Researcher: The target is a PLAT domain-containing protein from Proteaceae, with this sequence: MGMSVKDHHLFFFFALVLSSAIVAQCDDCVYTVLVKTGSNIKGGTDSIISLNLSSADGDSLEISNLVSWGGLGGPGRDYFERGNVDLFRGKAKCLKTPVCAMKLTSDGSGRHHGWFCKYVDVASDRAHQHFTVEQWLAKDAPPFELQAIRNNCSHGLKNHRKLQQQQIPSDFTII

The starting nanobody, numbered sequentially along its chain, is: QVQLQESGGGLVQAGGSLRLSCAASGNISFLFVMGWYRQAPGKEREFVAAIWTSDVTAYADSVKGRFTISRDNAKNTVYLQMNSLKPEDTAVYYCASLNPDYWGQGTQVTVSS

Modeller: All structures here are computed, so every effect on binding is a prediction rather than a measurement.

Researcher: What happens with F32G, L98T and N99Y together? The binder's CDR1 Phe32 rests against target Arg126, Ala127 and His128. In CDR3, Leu98 contacts target Arg89, while Asn99 hydrogen-bonds to target Val30 and Thr32.

Modeller: This variant is predicted to bind far worse, so the starting design remains the baseline. No reliable binding arrangement emerges, leaving no new contacts to interpret. Losing an aromatic ring while enlarging a small polar residue could be disruptive, but the mutations cannot be judged separately.

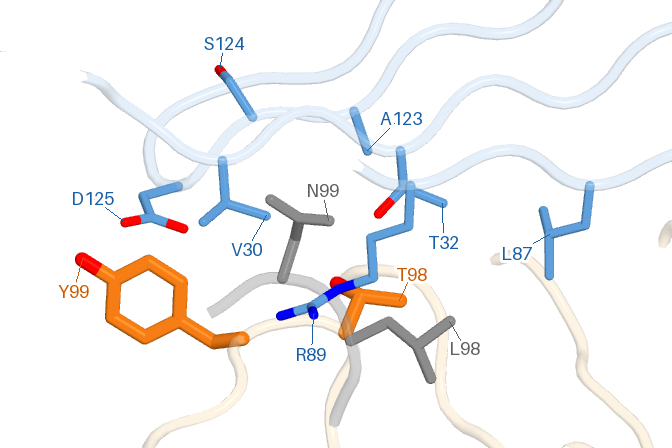
N99Y and L98T are overlaid on the earlier design's pose near target Val30, Thr32 and Arg89, with old side chains gray, new ones orange and target residues blue. In every panel, a dashed line is a polar contact in that particular model; the text counts only contacts that most of the models share.

Researcher: How about F32L, Y59K and L98M? Phe32 and Leu98 have those same partners, and CDR2 Tyr59 only grazes target Arg77.

Modeller: The combination is expected to hurt greatly and is dropped. Met98 preserves the Arg89 contacts and Lys59 stays peripheral, but Leu32 reaches only His128. Binder Val33 also loses target Thr32. Reduced coverage of the target's Arg126 to His128 stretch is a plausible cause, though untested alone.

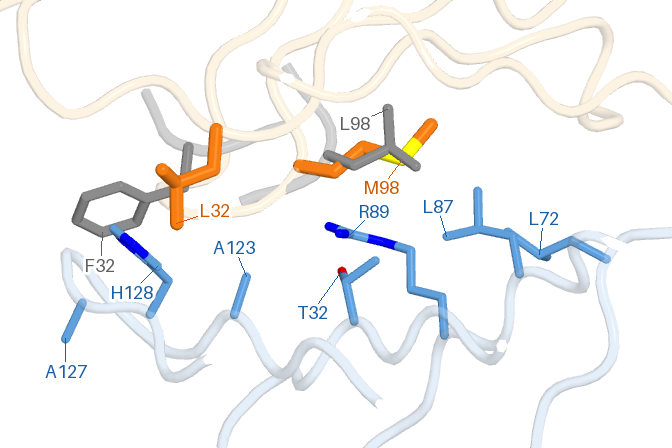
F32L and L98M are shown with target Arg89, Ala127 and His128.

Researcher: And P100A? This CDR3 proline just brushes target Asp125.

Modeller: The variant is predicted to bind better and becomes the baseline. Ala100 hardly contacts Asp125 either, but its neighbours change partners. Binder Asn99 trades its hydrogen bonds with Val30 and Thr32 for one to the backbone of target Ser124, and the Leu98 backbone now bonds to Thr32. Removing proline's backbone constraint probably lets the loop settle more comfortably.

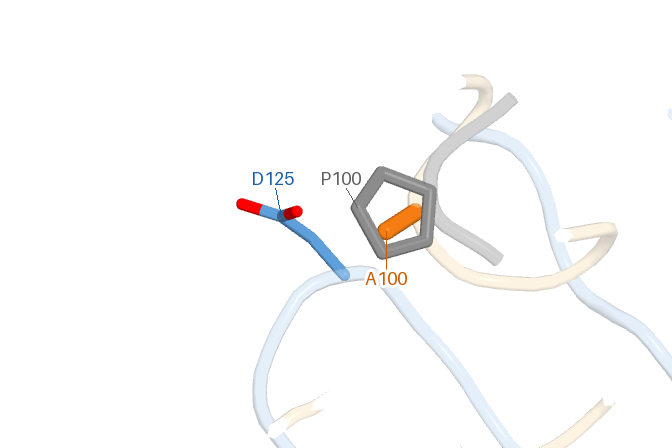
P100A is shown beside target Asp125.

Researcher: In CDR2, Val56 sits against target Leu34 and Val85. What does V56L do?

Modeller: Predicted binding is about the same, so valine stays. Leu56 keeps Leu34 and reaches target Tyr119 in place of Val85. The longer side chain seems to exchange one hydrophobic contact for another without net gain.

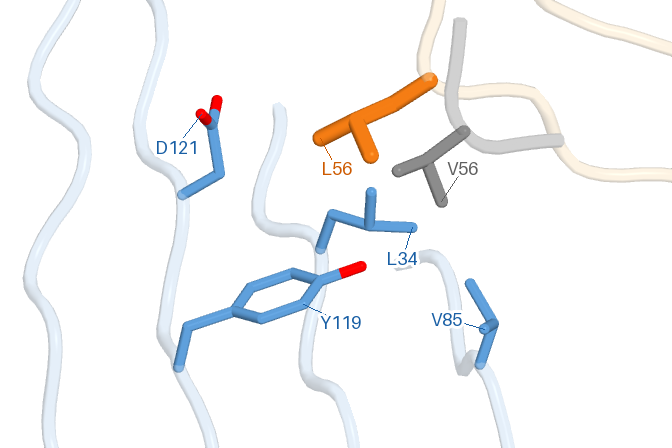
V56L is shown among target Leu34, Val85, Tyr119 and Asp121.

Researcher: Next door, Thr57 lies at the fringe of target Val85. Does T57R matter?

Modeller: It is expected neither to help nor to hurt, and is not kept. Arg57 remains just as marginal, so its charge apparently finds no partner.

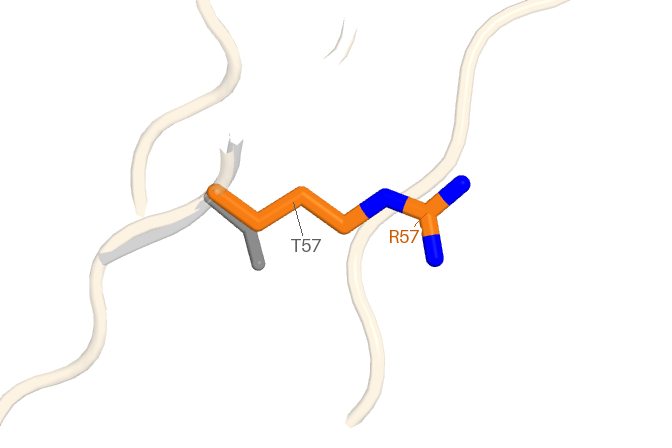
T57R is shown with no target residue close enough to be drawn.

Researcher: What about F30Y, Y59K and A100P? CDR1 Phe30 leans on target Arg126, while Tyr59 and Ala100 only skim Arg77 and Asp125, respectively.

Modeller: This is a poorer predicted binder, and the baseline stands. Tyr30 adds a hydrogen bond to Arg126, and Lys59 remains marginal. With proline back, Leu98 and Asn99 return to their original hydrogen-bond pattern. Since P100A was favorable alone, its reversal is the likeliest cause, although the other mutations may contribute.

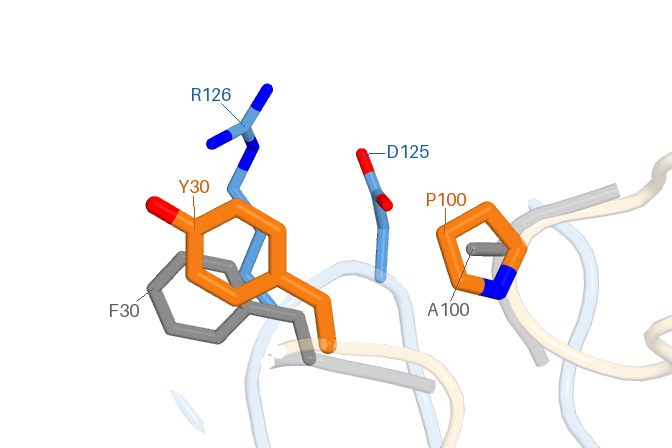
F30Y and A100P are shown near target Asp125 and Arg126.

Researcher: CDR2 Ala58 nestles against target Leu87. How does A58G fare?

Modeller: It is predicted to bind about equally well, and alanine is retained. Glycine gives up most of the Leu87 contact. That methyl group may be dispensable because binder Phe47 and Trp52 also cover Leu87.

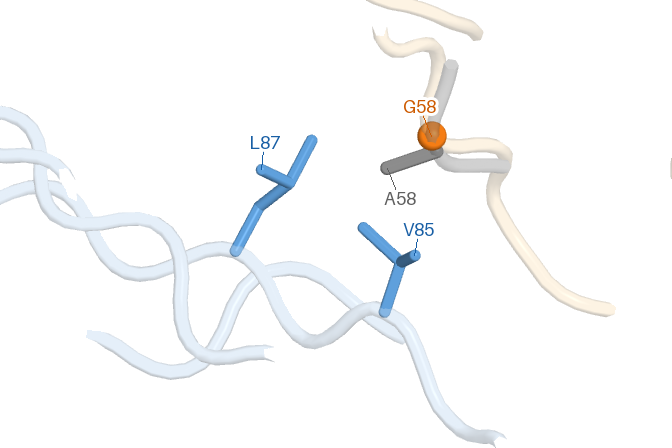
A58G is shown beside target Val85 and Leu87.

Researcher: Consider V33I, N99S and A100V. CDR1 Val33 contacts target Thr32, Asn99 fits along target Ala123 to Asp125, and Ala100 grazes Asp125.

Modeller: The variant is a much poorer predicted binder and is set aside. Ile33 keeps Thr32 and Val100 makes little contact, but Ser99 loses asparagine's packing and hydrogen bonds. Binder Trp52 also loses target Asp121, Val122 and Ala123. Serine may be too short to anchor CDR3, though its effect is not isolated.

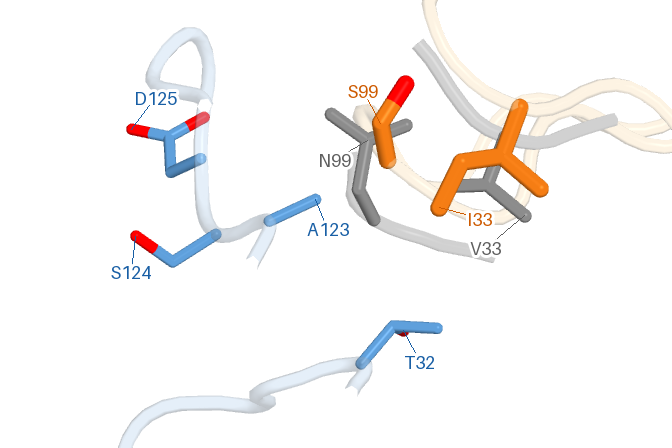
N99S and V33I are shown with target Thr32, Ala123, Ser124 and Asp125.

Researcher: What does F30W do to the ring lying against target Arg126?

Modeller: Predicted binding is essentially unchanged, so Phe30 stays. Tryptophan rests on the same arginine, and its extra surface seems to find nothing more to cover.

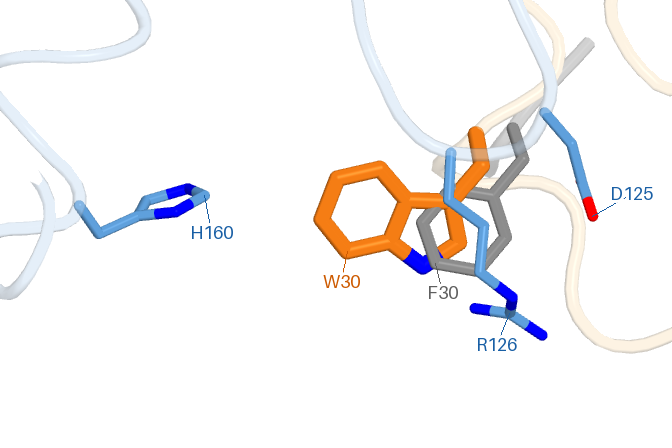
F30W is shown near target Asp125 and Arg126.

Researcher: CDR3 Asp101 forms a salt bridge with target Arg89. What about D101L?

Modeller: This is a comparable predicted binder, and the baseline keeps aspartate. Leu101 gives up the salt bridge and settles against target Val30. The hydrophobic contact may compensate, or the bridge may contribute little, as is common when charges are exposed to water.

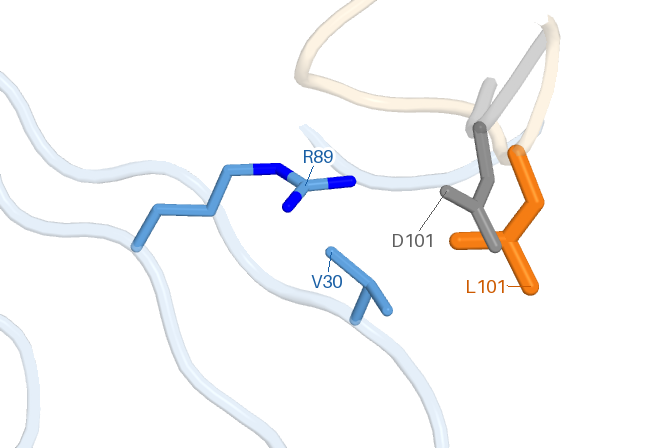
D101L is shown with target Val30 and Arg89.

Researcher: CDR2 Trp52 spans target Thr32, Leu34, Leu87 and Asp121 through Ala123. What is predicted for W52F?

Modeller: It is expected to help, and it joins Ala100 in the baseline. Phe52 keeps Leu34, Leu87 and Asp121 and releases the rest. Elsewhere, binder Phe30 gains target Asp125, and the Ala100 backbone bonds to Arg89, while framework Asp61 loses some contact. The smaller ring may seat the loops better against the target's strands, but the contacts alone do not settle why.

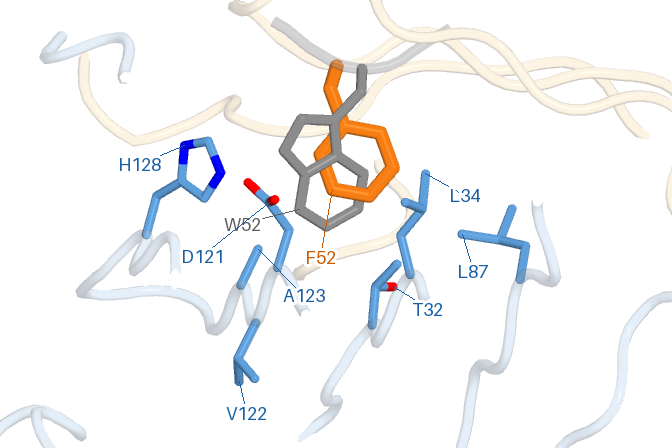
W52F is shown among target Thr32, Leu34, Leu87, Asp121 and Ala123.

Researcher: Asn99 lies against target Ala123 and Ser124, hydrogen-bonding to the backbones of Ser124 and Asp125. How does N99D compare?

Modeller: It is predicted to bind worse, so asparagine stays. Asp99 keeps the packing and the backbone link to Asp125, but the bond to Ser124 disappears. Aspartate has nearly the same shape, yet its side chain cannot donate a hydrogen bond and brings negative charge close to Asp125. Either difference could explain the loss.

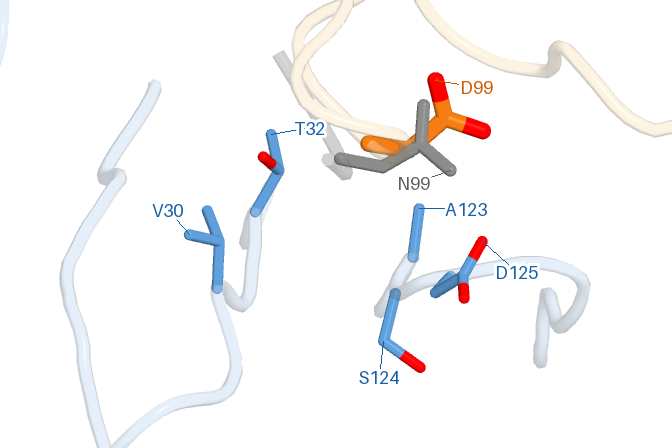
N99D is shown with target Ala123, Ser124 and Asp125.

Researcher: Phe30 now touches both target Asp125 and Arg126. What happens with F30R?

Modeller: No real change in binding is predicted, and the mutation is not adopted. Arg30 only skims those residues and forms no salt bridge with Asp125. Since tryptophan was also neutral, this position appears tolerant.

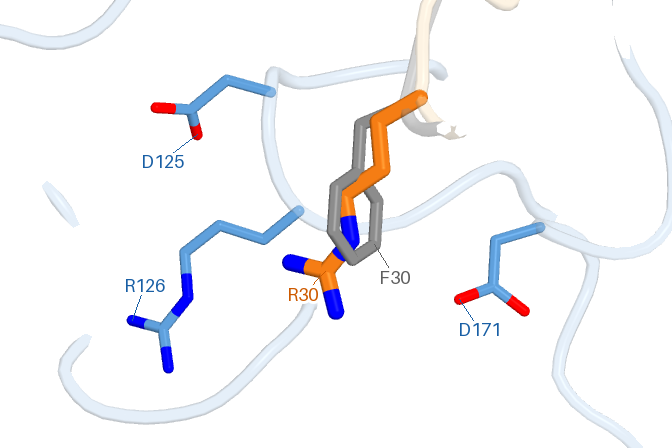
F30R is shown near target Asp125 and Arg126.

Researcher: Take V33L, S97R and D101A. Val33 contacts target Thr32, CDR3 Ser97 grazes target Arg89, and Asp101 pairs with that arginine.

Modeller: Together they are expected to hurt, leaving the baseline as it is. Leu33 keeps Thr32, and Arg97 gains a salt bridge and a hydrogen bond with target Asp125. However, Ala101 cannot pair with Arg89, and binder Phe52 loses Leu87. The bulkier residues may shift the loops, and alanine lacks the Val30 packing that leucine offered at 101. No single mutation can be blamed.

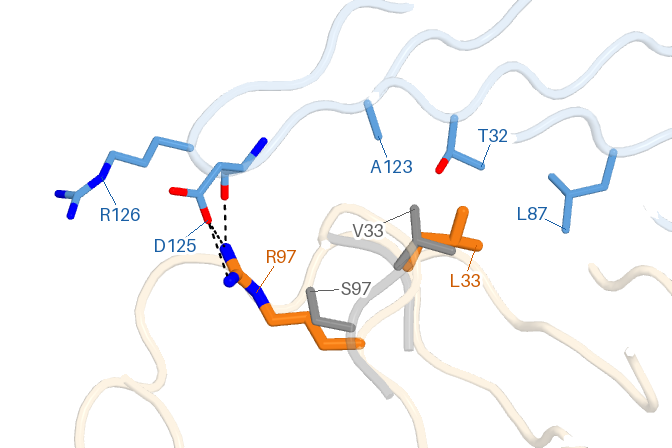
V33L and S97R are shown with target Thr32, Leu87 and Asp125.

Researcher: Ala100 hydrogen-bonds to target Arg89 through its backbone. What about A100F?

Modeller: The variant is predicted to bind much like the baseline, which keeps alanine. Phe100 preserves that bond and leans on target Asp125, while binder Phe30 and Asn99 lose contacts with Asp125. There is evidently room for bulk, but the gains and losses seem to cancel.

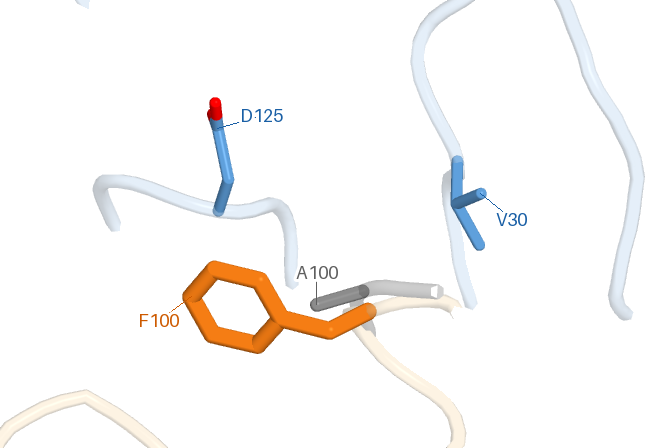
A100F is shown with target Val30 and Asp125.

Researcher: How about S54N, V56N and A100L? CDR2 Ser54 has no lasting target contact, Val56 rests on target Leu34, and Ala100 has its backbone bond to Arg89.

Modeller: This is a better predicted binder, and all three mutations enter the baseline. Asn54 hydrogen-bonds to target Asp121 and His130 and lies against His128. Asn56 leaves Leu34, contacts Tyr119 and also bonds to Asp121. Leu100 touches Asp125 but loses the Arg89 bond. Amides can both donate and accept hydrogen bonds, which suits this aspartate and histidine patch. That network probably helps, though none of these mutations was tried alone.

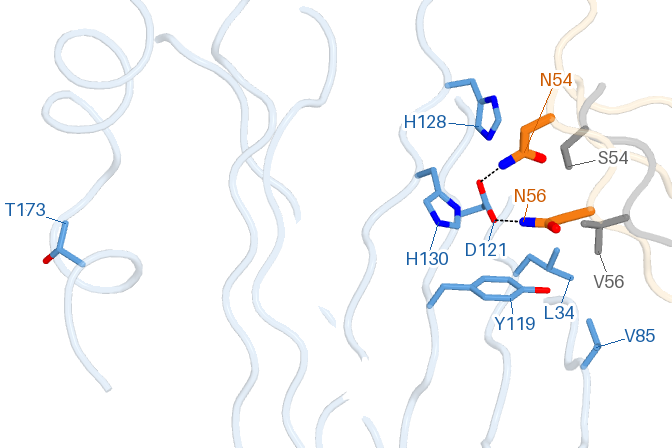
V56N and S54N are shown with target Tyr119, Asp121, His128 and His130.

Researcher: Leu98 lies along target Arg89, and its backbone bonds to both Arg89 and Thr32. What does L98D do?

Modeller: It is predicted to bind worse, so leucine stays. Asp98 keeps the Arg89 contacts and adds a salt bridge, but the Thr32 bond is lost, as is the bond from binder Asn54 to target His130. With Asp101 already pairing with Arg89, another carboxylate may not repay the cost of shedding water.

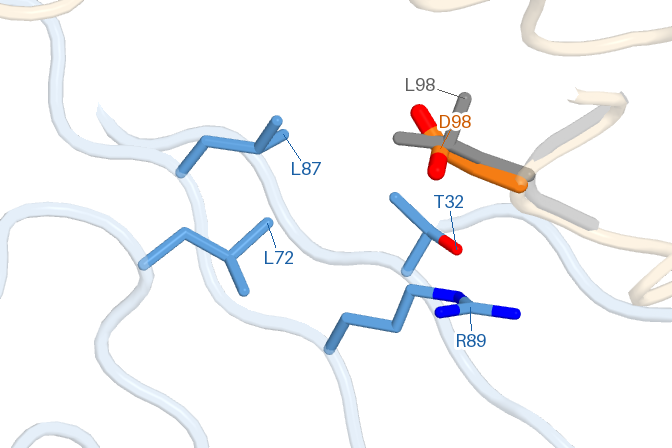
L98D is shown with target Thr32, Leu87 and Arg89.

Researcher: Which design comes out best overall?

Modeller: The one carrying W52F, S54N, V56N and P100L, the last reached by way of alanine. It is predicted to bind far better than the start, with a confidently modelled interface. Its sequence is: QVQLQESGGGLVQAGGSLRLSCAASGNISFLFVMGWYRQAPGKEREFVAAIFTNDNTAYADSVKGRFTISRDNAKNTVYLQMNSLKPEDTAVYYCASLNLDYWGQGTQVTVSS

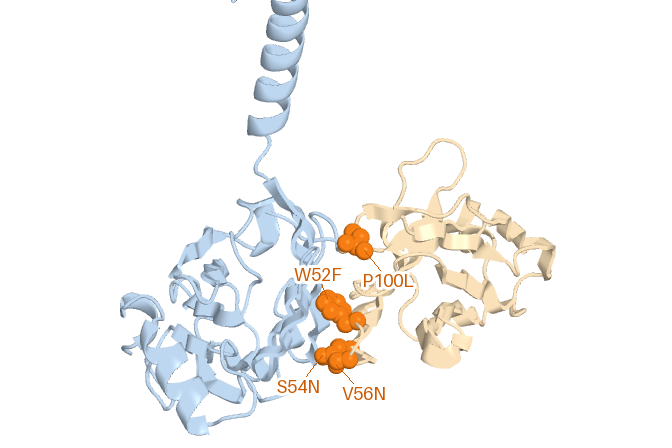
The final complex is shown with the target pale blue, the binder pale orange and the side chains that differ from the start as orange spheres.

Researcher: What does this target want from a binder?

Modeller: The predictions favor hydrophobic cover over the target's strands, with polar partners alongside. Binder Phe52 covers target Leu34 and Leu87, where phenylalanine is preferred to tryptophan. Framework Phe47 covers Leu72 and Leu87, and Asp61 pairs with Arg77, though neither was varied. Asn54 and Asn56, supported only as part of a combination, supply hydrogen bonds around target Asp121 and His130. Phe32 along target Arg126 to His128 looks worth keeping, although it was only replaced in combinations.

In CDR3, the predictions favor leucine at 98 against target Arg89, a neutral amide at 99 beside Ser124, and alanine, phenylalanine or apparently leucine at 100. Positions 30, 57, 58 and 101 tolerate the single substitutions tried, without predicted gain. Avoid proline at 100 and aspartate at 98 or 99, and be wary of adding a salt bridge at the expense of existing packing and hydrogen bonds.